The target is a protein adenylyltransferase: MTVPHNPDAKTYRNKLREMLPQLKDQYNVKYIGLFGSYIRGEQTPESDLDILVEFSKTPTLLQFIDLENHLSDNLGIKVDLVMKDSLKPNIGKHILSEVRTV

The starting antibody Fv, numbered sequentially along each chain, is: VH: EVKLEESGGGLVQPGGSMKLSCAASGFFYMFKLIDWVRQSPEKGLEWVAEIIFISNKIATNYAESVKGRFTISRDDSRSVVYLQMNNLKPEDTGIYYCTGFGYQYWGQGTTLTVSS VL: DIVLTQSPASLAVSLGQRATISCRASESVNLFDKNYLNWFQQKAGQPPKFLIYAASNLASGVPARFSGSGSGTDFSLIIHPVEEDDTAVYFCQQIMQEPETFGGGTKLEIK

Predicted structure:
């Protein structure tokens, strides 16, 4: 199914929520949330979907990229996946202040 | 195989310029957050610069000792991050590493020597 | 700048015993219940290898005999049991604030 052109954050949040069992089981996802332009209501058709993730086990880079691609494919939008545990304080503060848990 | 590979180091006179490259084999994500770190016997490991691309924004930051002289940039079509170094000083001598994915991946380093 | 002071500068530990390496920060590296403190291993002629992030979390592929502890300003890297392959220099790093800084290193030798 094609994702509608420029859907809102609620649409992506609901889809991610449906995916949670697979994300937890297959990708060791402990936490997942949305942030960025979609949460601020500033998105354009060219905007990436910014996703914050935390893992129960630290992934390899290949596992992380596989998850990012999997999310992009299933959501029909380019996903910008960010690992919570690698956030630097300046960027992390802004992200954590706006993130909405899935 | 995941690999970061620095290139462009060498011998240069004080006041000269050099451009370093950091190529990331096969993975675009490594360019979301790239740091340059240098190492010398005198100063040990020293953070130099960062480039961050998150939420459709590019941010760059520099160590005070290199501000105004060094510029970090990225070319996504080639999967390369650059460090342009101008007005080089003897204290810039060292092994330069690019590192990504939250410091989990490091290249092998490229050596810069600034000497007359 | 946050200065990281490692101690000791070097230590020799018997095979199978416990090595403890200290890192003290001049300012707290804790923000929002996270300690922005990493540990690295560097062997001669190689780049640093990522070991520990956020003070206590093992990086992928790092053996369980490595552990990190501490909070705020006082941190430790613990290796137990020490193996021959652990001969290296160990560095702490803070990423709490810019400039990000590294400790001076601790050389571990197996006697």
């Amino acid at each position: 199914m094609t994702v509608p052109h420029n859907p809102d954050a609620k649409t992506y949040r609901n889809k991610l929520r449906e995916m949670l069992p697979q994300l937890k089981d297959q990708y060791n996802v402990k936490y997942i949330g949305l942030f960025g332009s979609y949460i601020r209501g500033e998105q354009t058709p060219e905007s990436d979907l910014d996703i914050l993730v935390e893992f129960s086990k630290t992934p390899t880079l290949l596992q992380f990229i596989d998850l990012e691609n999997h999310l992009s494919d299933n959501l029909g939008i380019k996903v910008d996946l960010v690992m919570k545990d690698s956030l630097k304080p300046n960027i992390g503060k802004h992200i954590l202040s706006e993130v909405r848990t899935v | 195989e995941v690999k970061l590979e620095e290139s462009g180091g060498g011998l240069v006179q004080p006041g000269g310029s050099m451009k370093l490259s950091c190529a990331a084999s096969g993975f675009f994500y490594m360019f979301k957050l790239i740091d340059w770190v240098r190492q010398s016997p005198e100063k040990g490991l020293e953070w130099v610069a960062e480039i961050i691309f998150i939420s459709n924004k590019i941010a760059t930051n520099y160590a005070e000792s290199v501000k105004g002289r060094f510029t970090i940039s990225r070319d996504d079509s080639r999967s390369v991050v650059y460090l342009q170094m101008n007005n080089l000083k003897p204290e810039d001598t060292g092994i330069y590493y690019c590192t990504g994915f939250g410091y989990q991946y490091w290249g092998q380093g490229t050596t810069l020597t600034v000497s007359s | 700048d946050i200065v990281l002071t490692q101690s000791p500068a070097s230590l020799a530990v018997s095979l199978g015993q416990r090595a403890t390496i200290s890192c003290r920060a001049s300012e707290s590296v804790n923000l929002f219940d996270k300690n922005y403190l990493n540990w690295f291993q560097q062997k001669a002629g190689q780049p640093p290898k990522f070991l520990i992030y956020a003070a206590s979390n093992l990086a992928s592929g790092v053996p369980a005999r490595f552990s990190g502890s501490g909070s705020g300003t006082d941190f430790s890297l613990i290796i137990h049991p020490v193996e021959e392959d652990d001969t290296a220099v160990y560095f702490c790093q803070q990423i709490m604030q810019e400039p990000e800084t590294f400790g001076g290193g601790t050389k571990l030798e197996i006697k």

All structures and binding effects here are computed, so however plausible, they remain unmeasured predictions.

## Mutant 1

What is the net effect on binding when the starting design receives light-chain N57K + M96Y? No net effect is predicted. In CDR-L2, Asn57 has no stable contact, whereas lysine forms salt bridges with the target's Glu54 and Asp85. Position 96 in CDR-L3 only grazes target Pro89 either way. Despite the new charge pairing, the starting design remains the current lead.

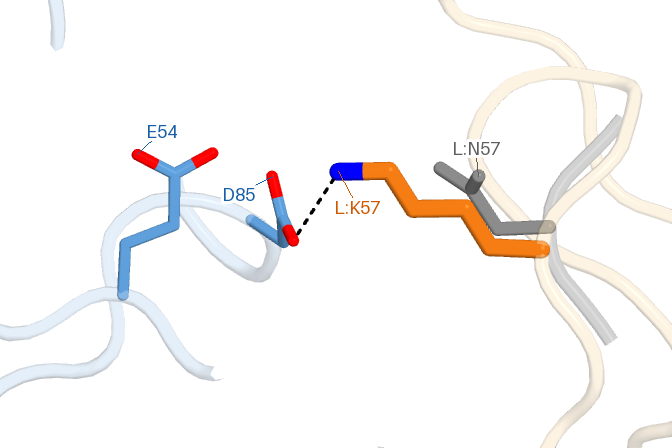
Light-chain N57K is shown by Glu54 and Asp85, with the old side chain gray, the new one orange and target residues blue. Here and below, any dashes link polar atoms that lie close in one sampled model; a bond that most other predictions lack is treated as absent in the text.

## Mutant 2

Consider light-chain M96Y + E100D. Does it raise, lower or preserve predicted binding? It preserves it. Tyr96 again only grazes target Pro89. In CDR-L3, Asp100 keeps glutamate's packing and salt bridge with target Lys88, so the shorter acid seems sufficient. Neither substitution is kept.

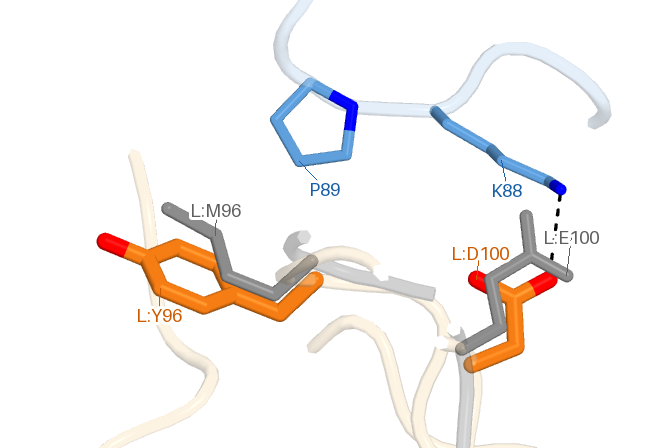
Light-chain M96Y + E100D is shown with target Lys88 and Pro89.

## Mutant 3

Is heavy-chain I54A + G102A an improvement over the current lead? No, it is predicted to be a large step backward, and is dropped. Ile54 in CDR-H2 packs against the target's Phe35, Val82 and Ile95, while Gly102 in CDR-H3 skims target Ser86. The mutant cannot be placed reliably. Alanine may be too small for that hydrophobic patch, though the change at 102 could also contribute.

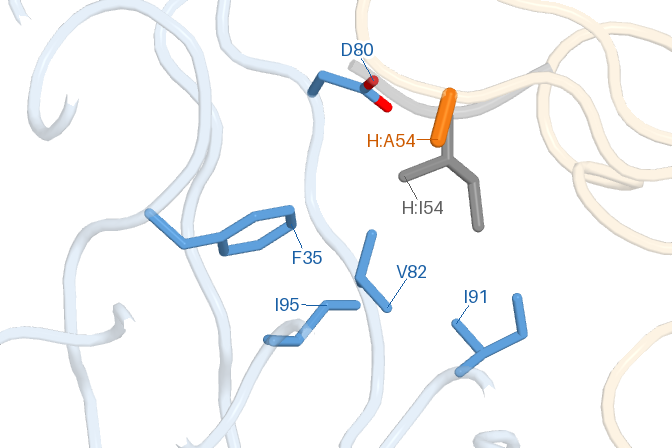
Heavy-chain I54A is shown with target Phe35, Val82, Ile91 and Ile95.

## Mutant 4

Is binding preserved, improved or reduced following heavy-chain L33M + G102K? Predicted binding is reduced, so the lead stands. Leu33 in CDR-H1 and Gly102 only brush the target's Lys88 and Ser86, respectively. The mutant's placement is uncertain, so no new contacts explain the loss. A long, positive side chain at 102 might crowd the interface or repel Lys88.

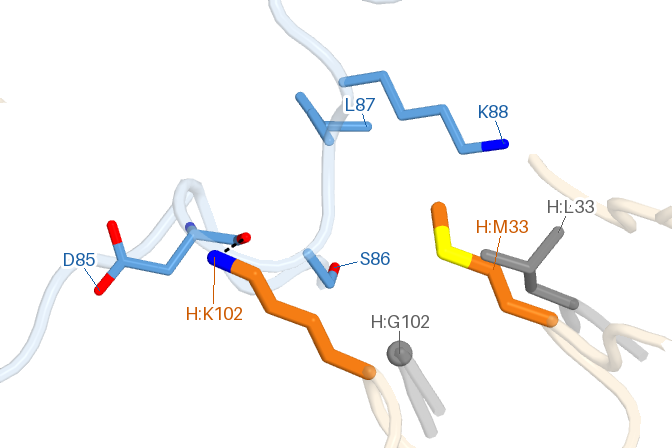
Heavy-chain L33M + G102K is shown with target Asp85 through Lys88.

## Mutant 5

What is the net effect of heavy-chain Q104R + Y105H? Predicted binding barely moves, and the lead is unchanged. In CDR-H3, Arg104 packs against target Met83, which glutamine only skims. His105 keeps tyrosine's packing on target Leu61 but loses its hydrogen bond to that residue's backbone. The gain and loss may cancel.

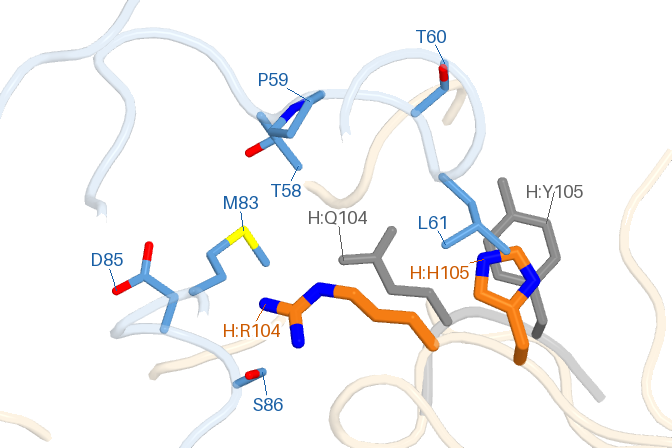
Heavy-chain Q104R + Y105H is shown with target residues including Leu61 and Met83.

## Mutant 6

Consider heavy-chain D35W + light-chain S60I. Does it raise, lower or preserve binding? It is predicted to lower it, and is discarded. Asp35 in CDR-H1 forms a salt bridge with target Lys88, and Ser60 in CDR-L2 lightly touches target Thr58 and Thr60. No dependable structure emerges for the mutant. Replacing Lys88's charge partner with a bulky, neutral ring is a plausible cause, though Ile60 is not tested separately.

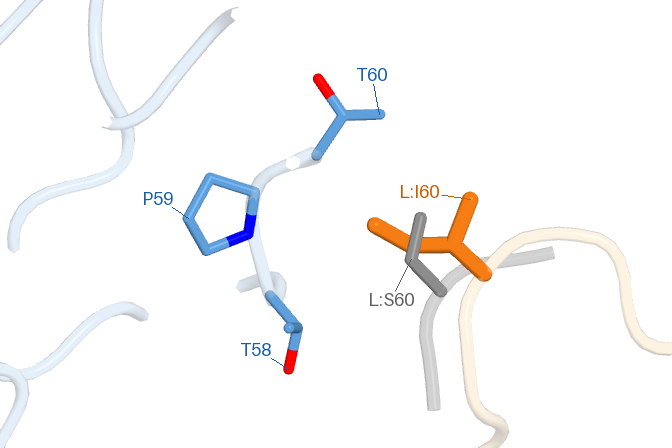
Light-chain S60I is shown with target Thr58, Pro59 and Thr60.

## Mutant 7

Is light-chain L58H + S60Y an improvement over the current lead? Yes, a predicted improvement, and it becomes the lead. Both CDR-L2 positions previously make only glancing contact. Now His58 forms a backbone hydrogen bond with target Thr58, and Tyr60 packs against target Thr60. A closer fit to this loop may outweigh light-chain Tyr53's lost packing on Thr58.

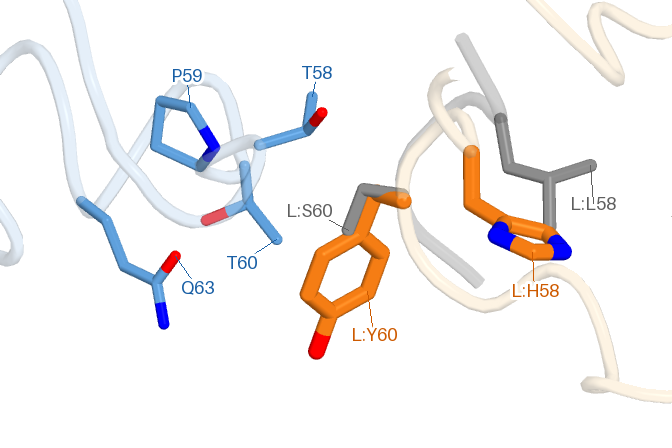
Light-chain L58H + S60Y is shown with target Thr58, Pro59, Thr60 and Gln63.

## Mutant 8

Is binding preserved, improved or reduced following heavy-chain F101Y + light-chain I95Y? Predicted binding is sharply reduced, and neither substitution is kept. Phe101 in CDR-H3 nestles against the target's Leu61, Phe64 and Met83, while Ile95 in CDR-L3 packs on target Lys88. The mutant has no trustworthy placement. A hydroxyl may be unwelcome among those nonpolar residues, or a ring at 95 may crowd the lysine.

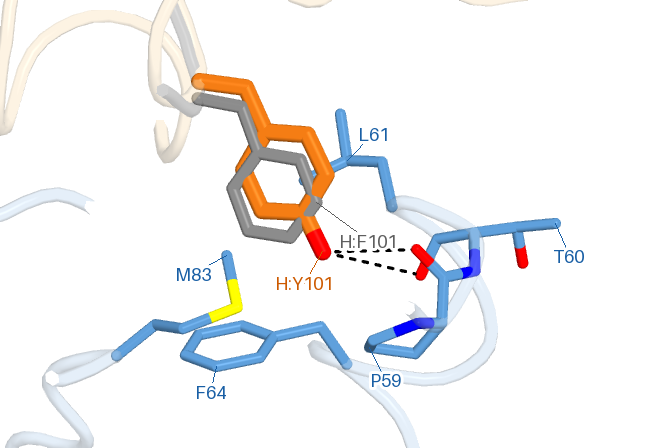
Heavy-chain F101Y is shown with target residues including Leu61, Phe64 and Met83.

## Mutant 9

What is the net effect when the current lead receives heavy-chain M30H + L33Y? A net gain is predicted, and both CDR-H1 substitutions carry forward. His30 trades methionine's packing on target Leu61 for packing on Ile65 and a hydrogen bond to Glu68, while heavy-chain Phe27 picks up Leu61. Where Leu33 only skims target Ser86, tyrosine packs on Lys88 and hydrogen-bonds to its backbone. Rings that both pack and hydrogen-bond seem to suit these sites. Elsewhere, light-chain Lys34 exchanges its salt bridge with target Asp85 for a hydrogen bond to that residue's backbone.

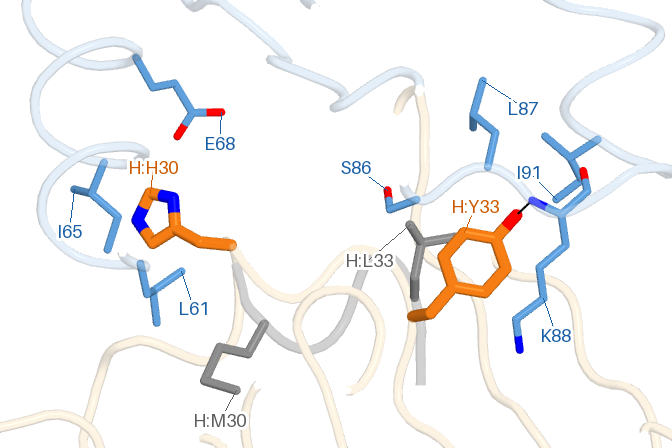
Heavy-chain M30H + L33Y is shown with target residues including Ile65, Glu68 and Lys88.

## Mutant 10

Consider light-chain Y36F + A59G. Does it raise, lower or preserve predicted binding? It preserves it, so the lead stands. In CDR-L1, Phe36 packs on target Pro89 as tyrosine does, suggesting that the hydroxyl is dispensable. Position 59 only brushes target Thr58 either way. Light-chain Leu31 and Phe32 gain packing, but light-chain Tyr53 loses a hydrogen bond to target Asp85.

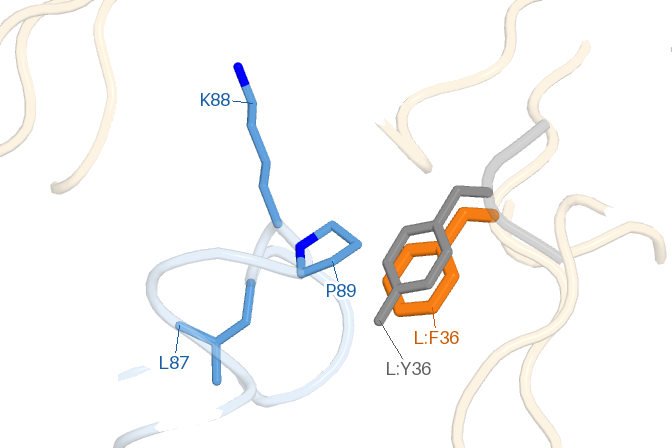
Light-chain Y36F is shown with target Leu87, Lys88 and Pro89.

## Mutant 11

Is heavy-chain I52V + light-chain N57K an improvement over the current lead? Yes, predicted binding improves, and this mutant takes over. In CDR-H2, the smaller Val52 retains packing on target Ile91. Lys57 adds salt bridges to target Glu54 and Asp85, although light-chain Tyr53 loses its hydrogen bond to Asp85. The bridges could help, but they also appear in mutant 1 without a gain, so the partner substitution or the updated lead may matter.

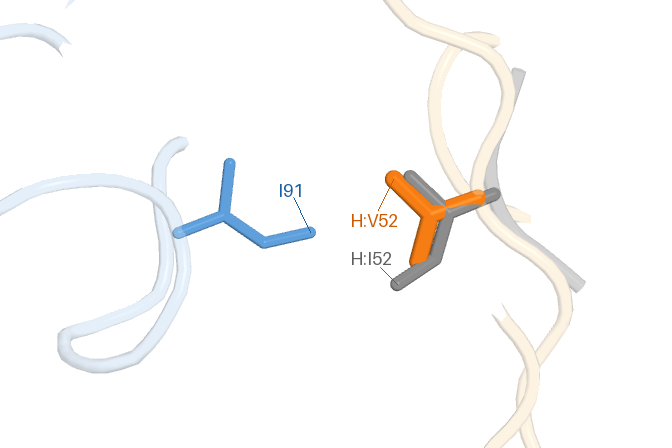
Heavy-chain I52V is shown with target Ile91.

## Mutant 12

Is binding preserved, improved or reduced following heavy-chain N56Q + light-chain K34M? Predicted binding is improved, and both substitutions join the lead. In CDR-H2, Asn56 only grazes target Asp48, whereas the longer glutamine packs against it and hydrogen-bonds to the backbone of Glu46 and Asp48. In CDR-L1, Met34 replaces lysine's hydrogen bond to the target's Asp85 backbone with packing on that residue. Light-chain Phe32 also gains contact with target Lys93 and Leu96. Any of these changes may contribute.

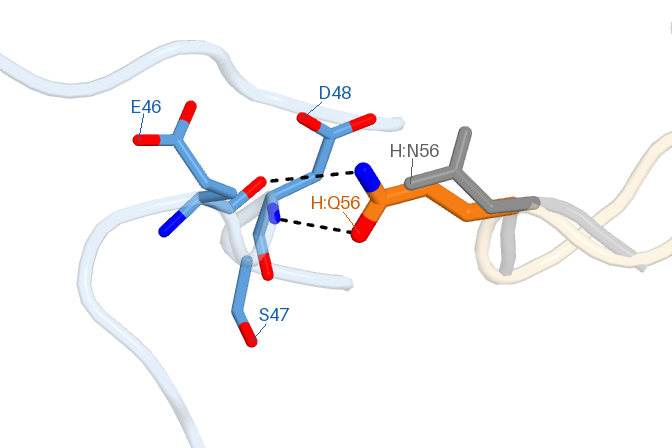
Heavy-chain N56Q is shown with target Glu46, Ser47 and Asp48.

## Mutant 13

What is the net effect of heavy-chain G102S + light-chain Y60S? None is predicted, and the lead is retained. Ser102 packs against and hydrogen-bonds to target Ser86, which glycine barely reaches, so a small polar side chain seems to fit. Ser60 keeps tyrosine's contact with target Thr60 but gives up Thr58. Heavy-chain Phe101 also loses packing on Thr60, and light-chain Glu98 its hydrogen bond to target Asn90, perhaps offsetting the new bond.

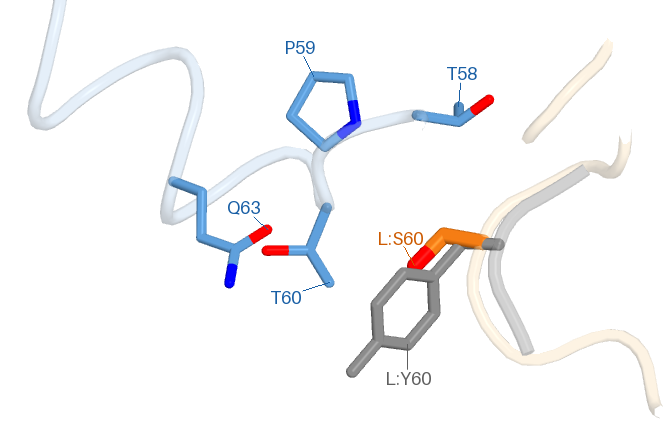
Light-chain Y60S is shown with target Thr58, Pro59, Thr60 and Gln63.

## Mutant 14

Consider heavy-chain D35N + light-chain I95S. Does it raise, lower or preserve binding? It is predicted to lower it, and is set aside. Asn35 offers target Lys88 only a hydrogen bond in place of a salt bridge, and heavy-chain Tyr103 loses its contacts with that lysine. Position 95 only skims Lys88 and Pro89, before and after. Together with mutant 6, this suggests that the charge at 35 matters, though neither tests it alone.

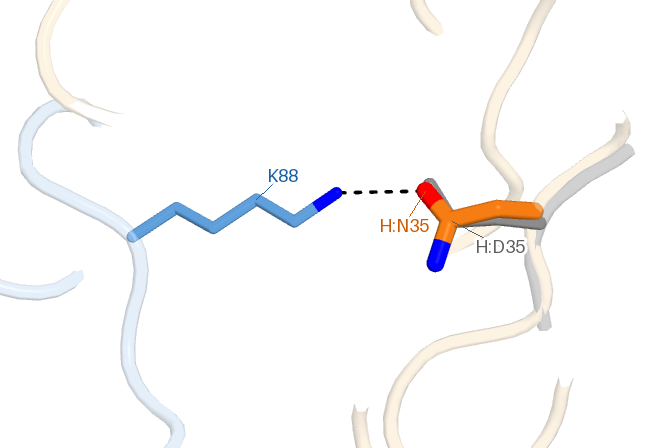
Heavy-chain D35N is shown with target Lys88.

## Mutant 15

Is light-chain Y60S + M96Y an improvement over the current lead? No, it is predicted to be on par, and is not adopted. Ser60 again keeps target Thr60 and loses Thr58, while position 96 still only grazes Pro89. Light-chain Phe32 loses its packing on target Lys93 and Leu96. As in mutant 13, tyrosine at 60 appears dispensable in this lead.

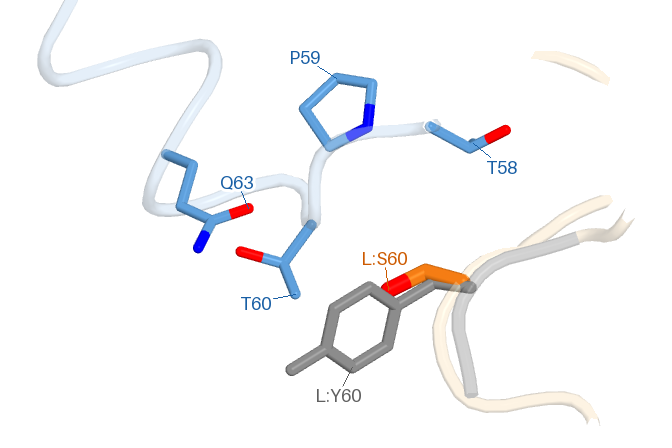
Light-chain Y60S is shown with the target's Thr58, Pro59, Thr60 and Gln63.

## What the target wants

Mutant 12 is the best design overall, with a confidently modelled interface and far better predicted binding than the start. It carries heavy-chain M30H + L33Y + I52V + N56Q and light-chain K34M + N57K + L58H + Y60, the last from S60Y.

Its sequence is: VH: EVKLEESGGGLVQPGGSMKLSCAASGFFYHFKYIDWVRQSPEKGLEWVAEIVFISQKIATNYAESVKGRFTISRDDSRSVVYLQMNNLKPEDTGIYYCTGFGYQYWGQGTTLTVSS VL: DIVLTQSPASLAVSLGQRATISCRASESVNLFDMNYLNWFQQKAGQPPKFLIYAASKHAYGVPARFSGSGSGTDFSLIIHPVEEDDTAVYFCQQIMQEPETFGGGTKLEIK

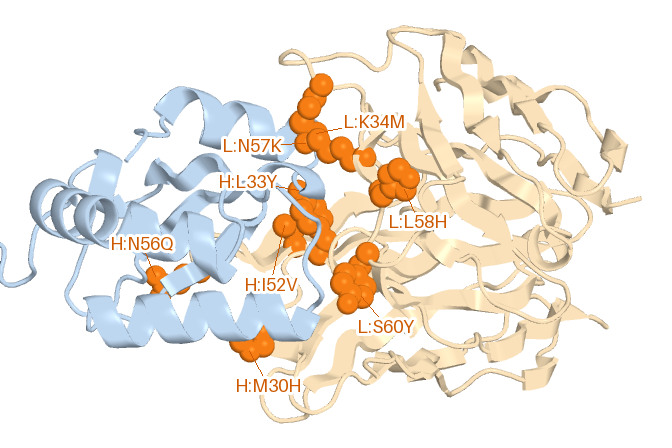
The final complex is shown with the target pale blue, the binder pale orange and the changed side chains as orange spheres.

Because substitutions come in pairs, individual preferences are inferences. The predictions favor surrounding target Lys88 with acids (heavy-chain Asp35 and Glu50, and glutamate or aspartate at light-chain 100) and tyrosines (heavy-chain 33 and 103). They favor nonpolar cover from heavy-chain Phe27 and Phe101 on the helix around target Leu61, Ile54 on target Phe35 and Val82, and Val52 on target Ile91.

Polar contacts complete the favored interface: heavy-chain His30 and Lys32 meet target Glu68, heavy-chain Gln56 reaches the Glu46–Asp48 loop, light-chain Lys57 pairs with Glu54 and Asp85, and light-chain His58 bonds to Thr58 through the backbone. Light-chain positions 60 and 96 leave some latitude.

The predictions argue against removing the charge at heavy-chain 35. They also counsel caution with shrinking heavy-chain Ile54, adding a hydroxyl to heavy-chain Phe101, placing alanine or lysine at heavy-chain 102, or replacing light-chain Ile95 with tyrosine or serine.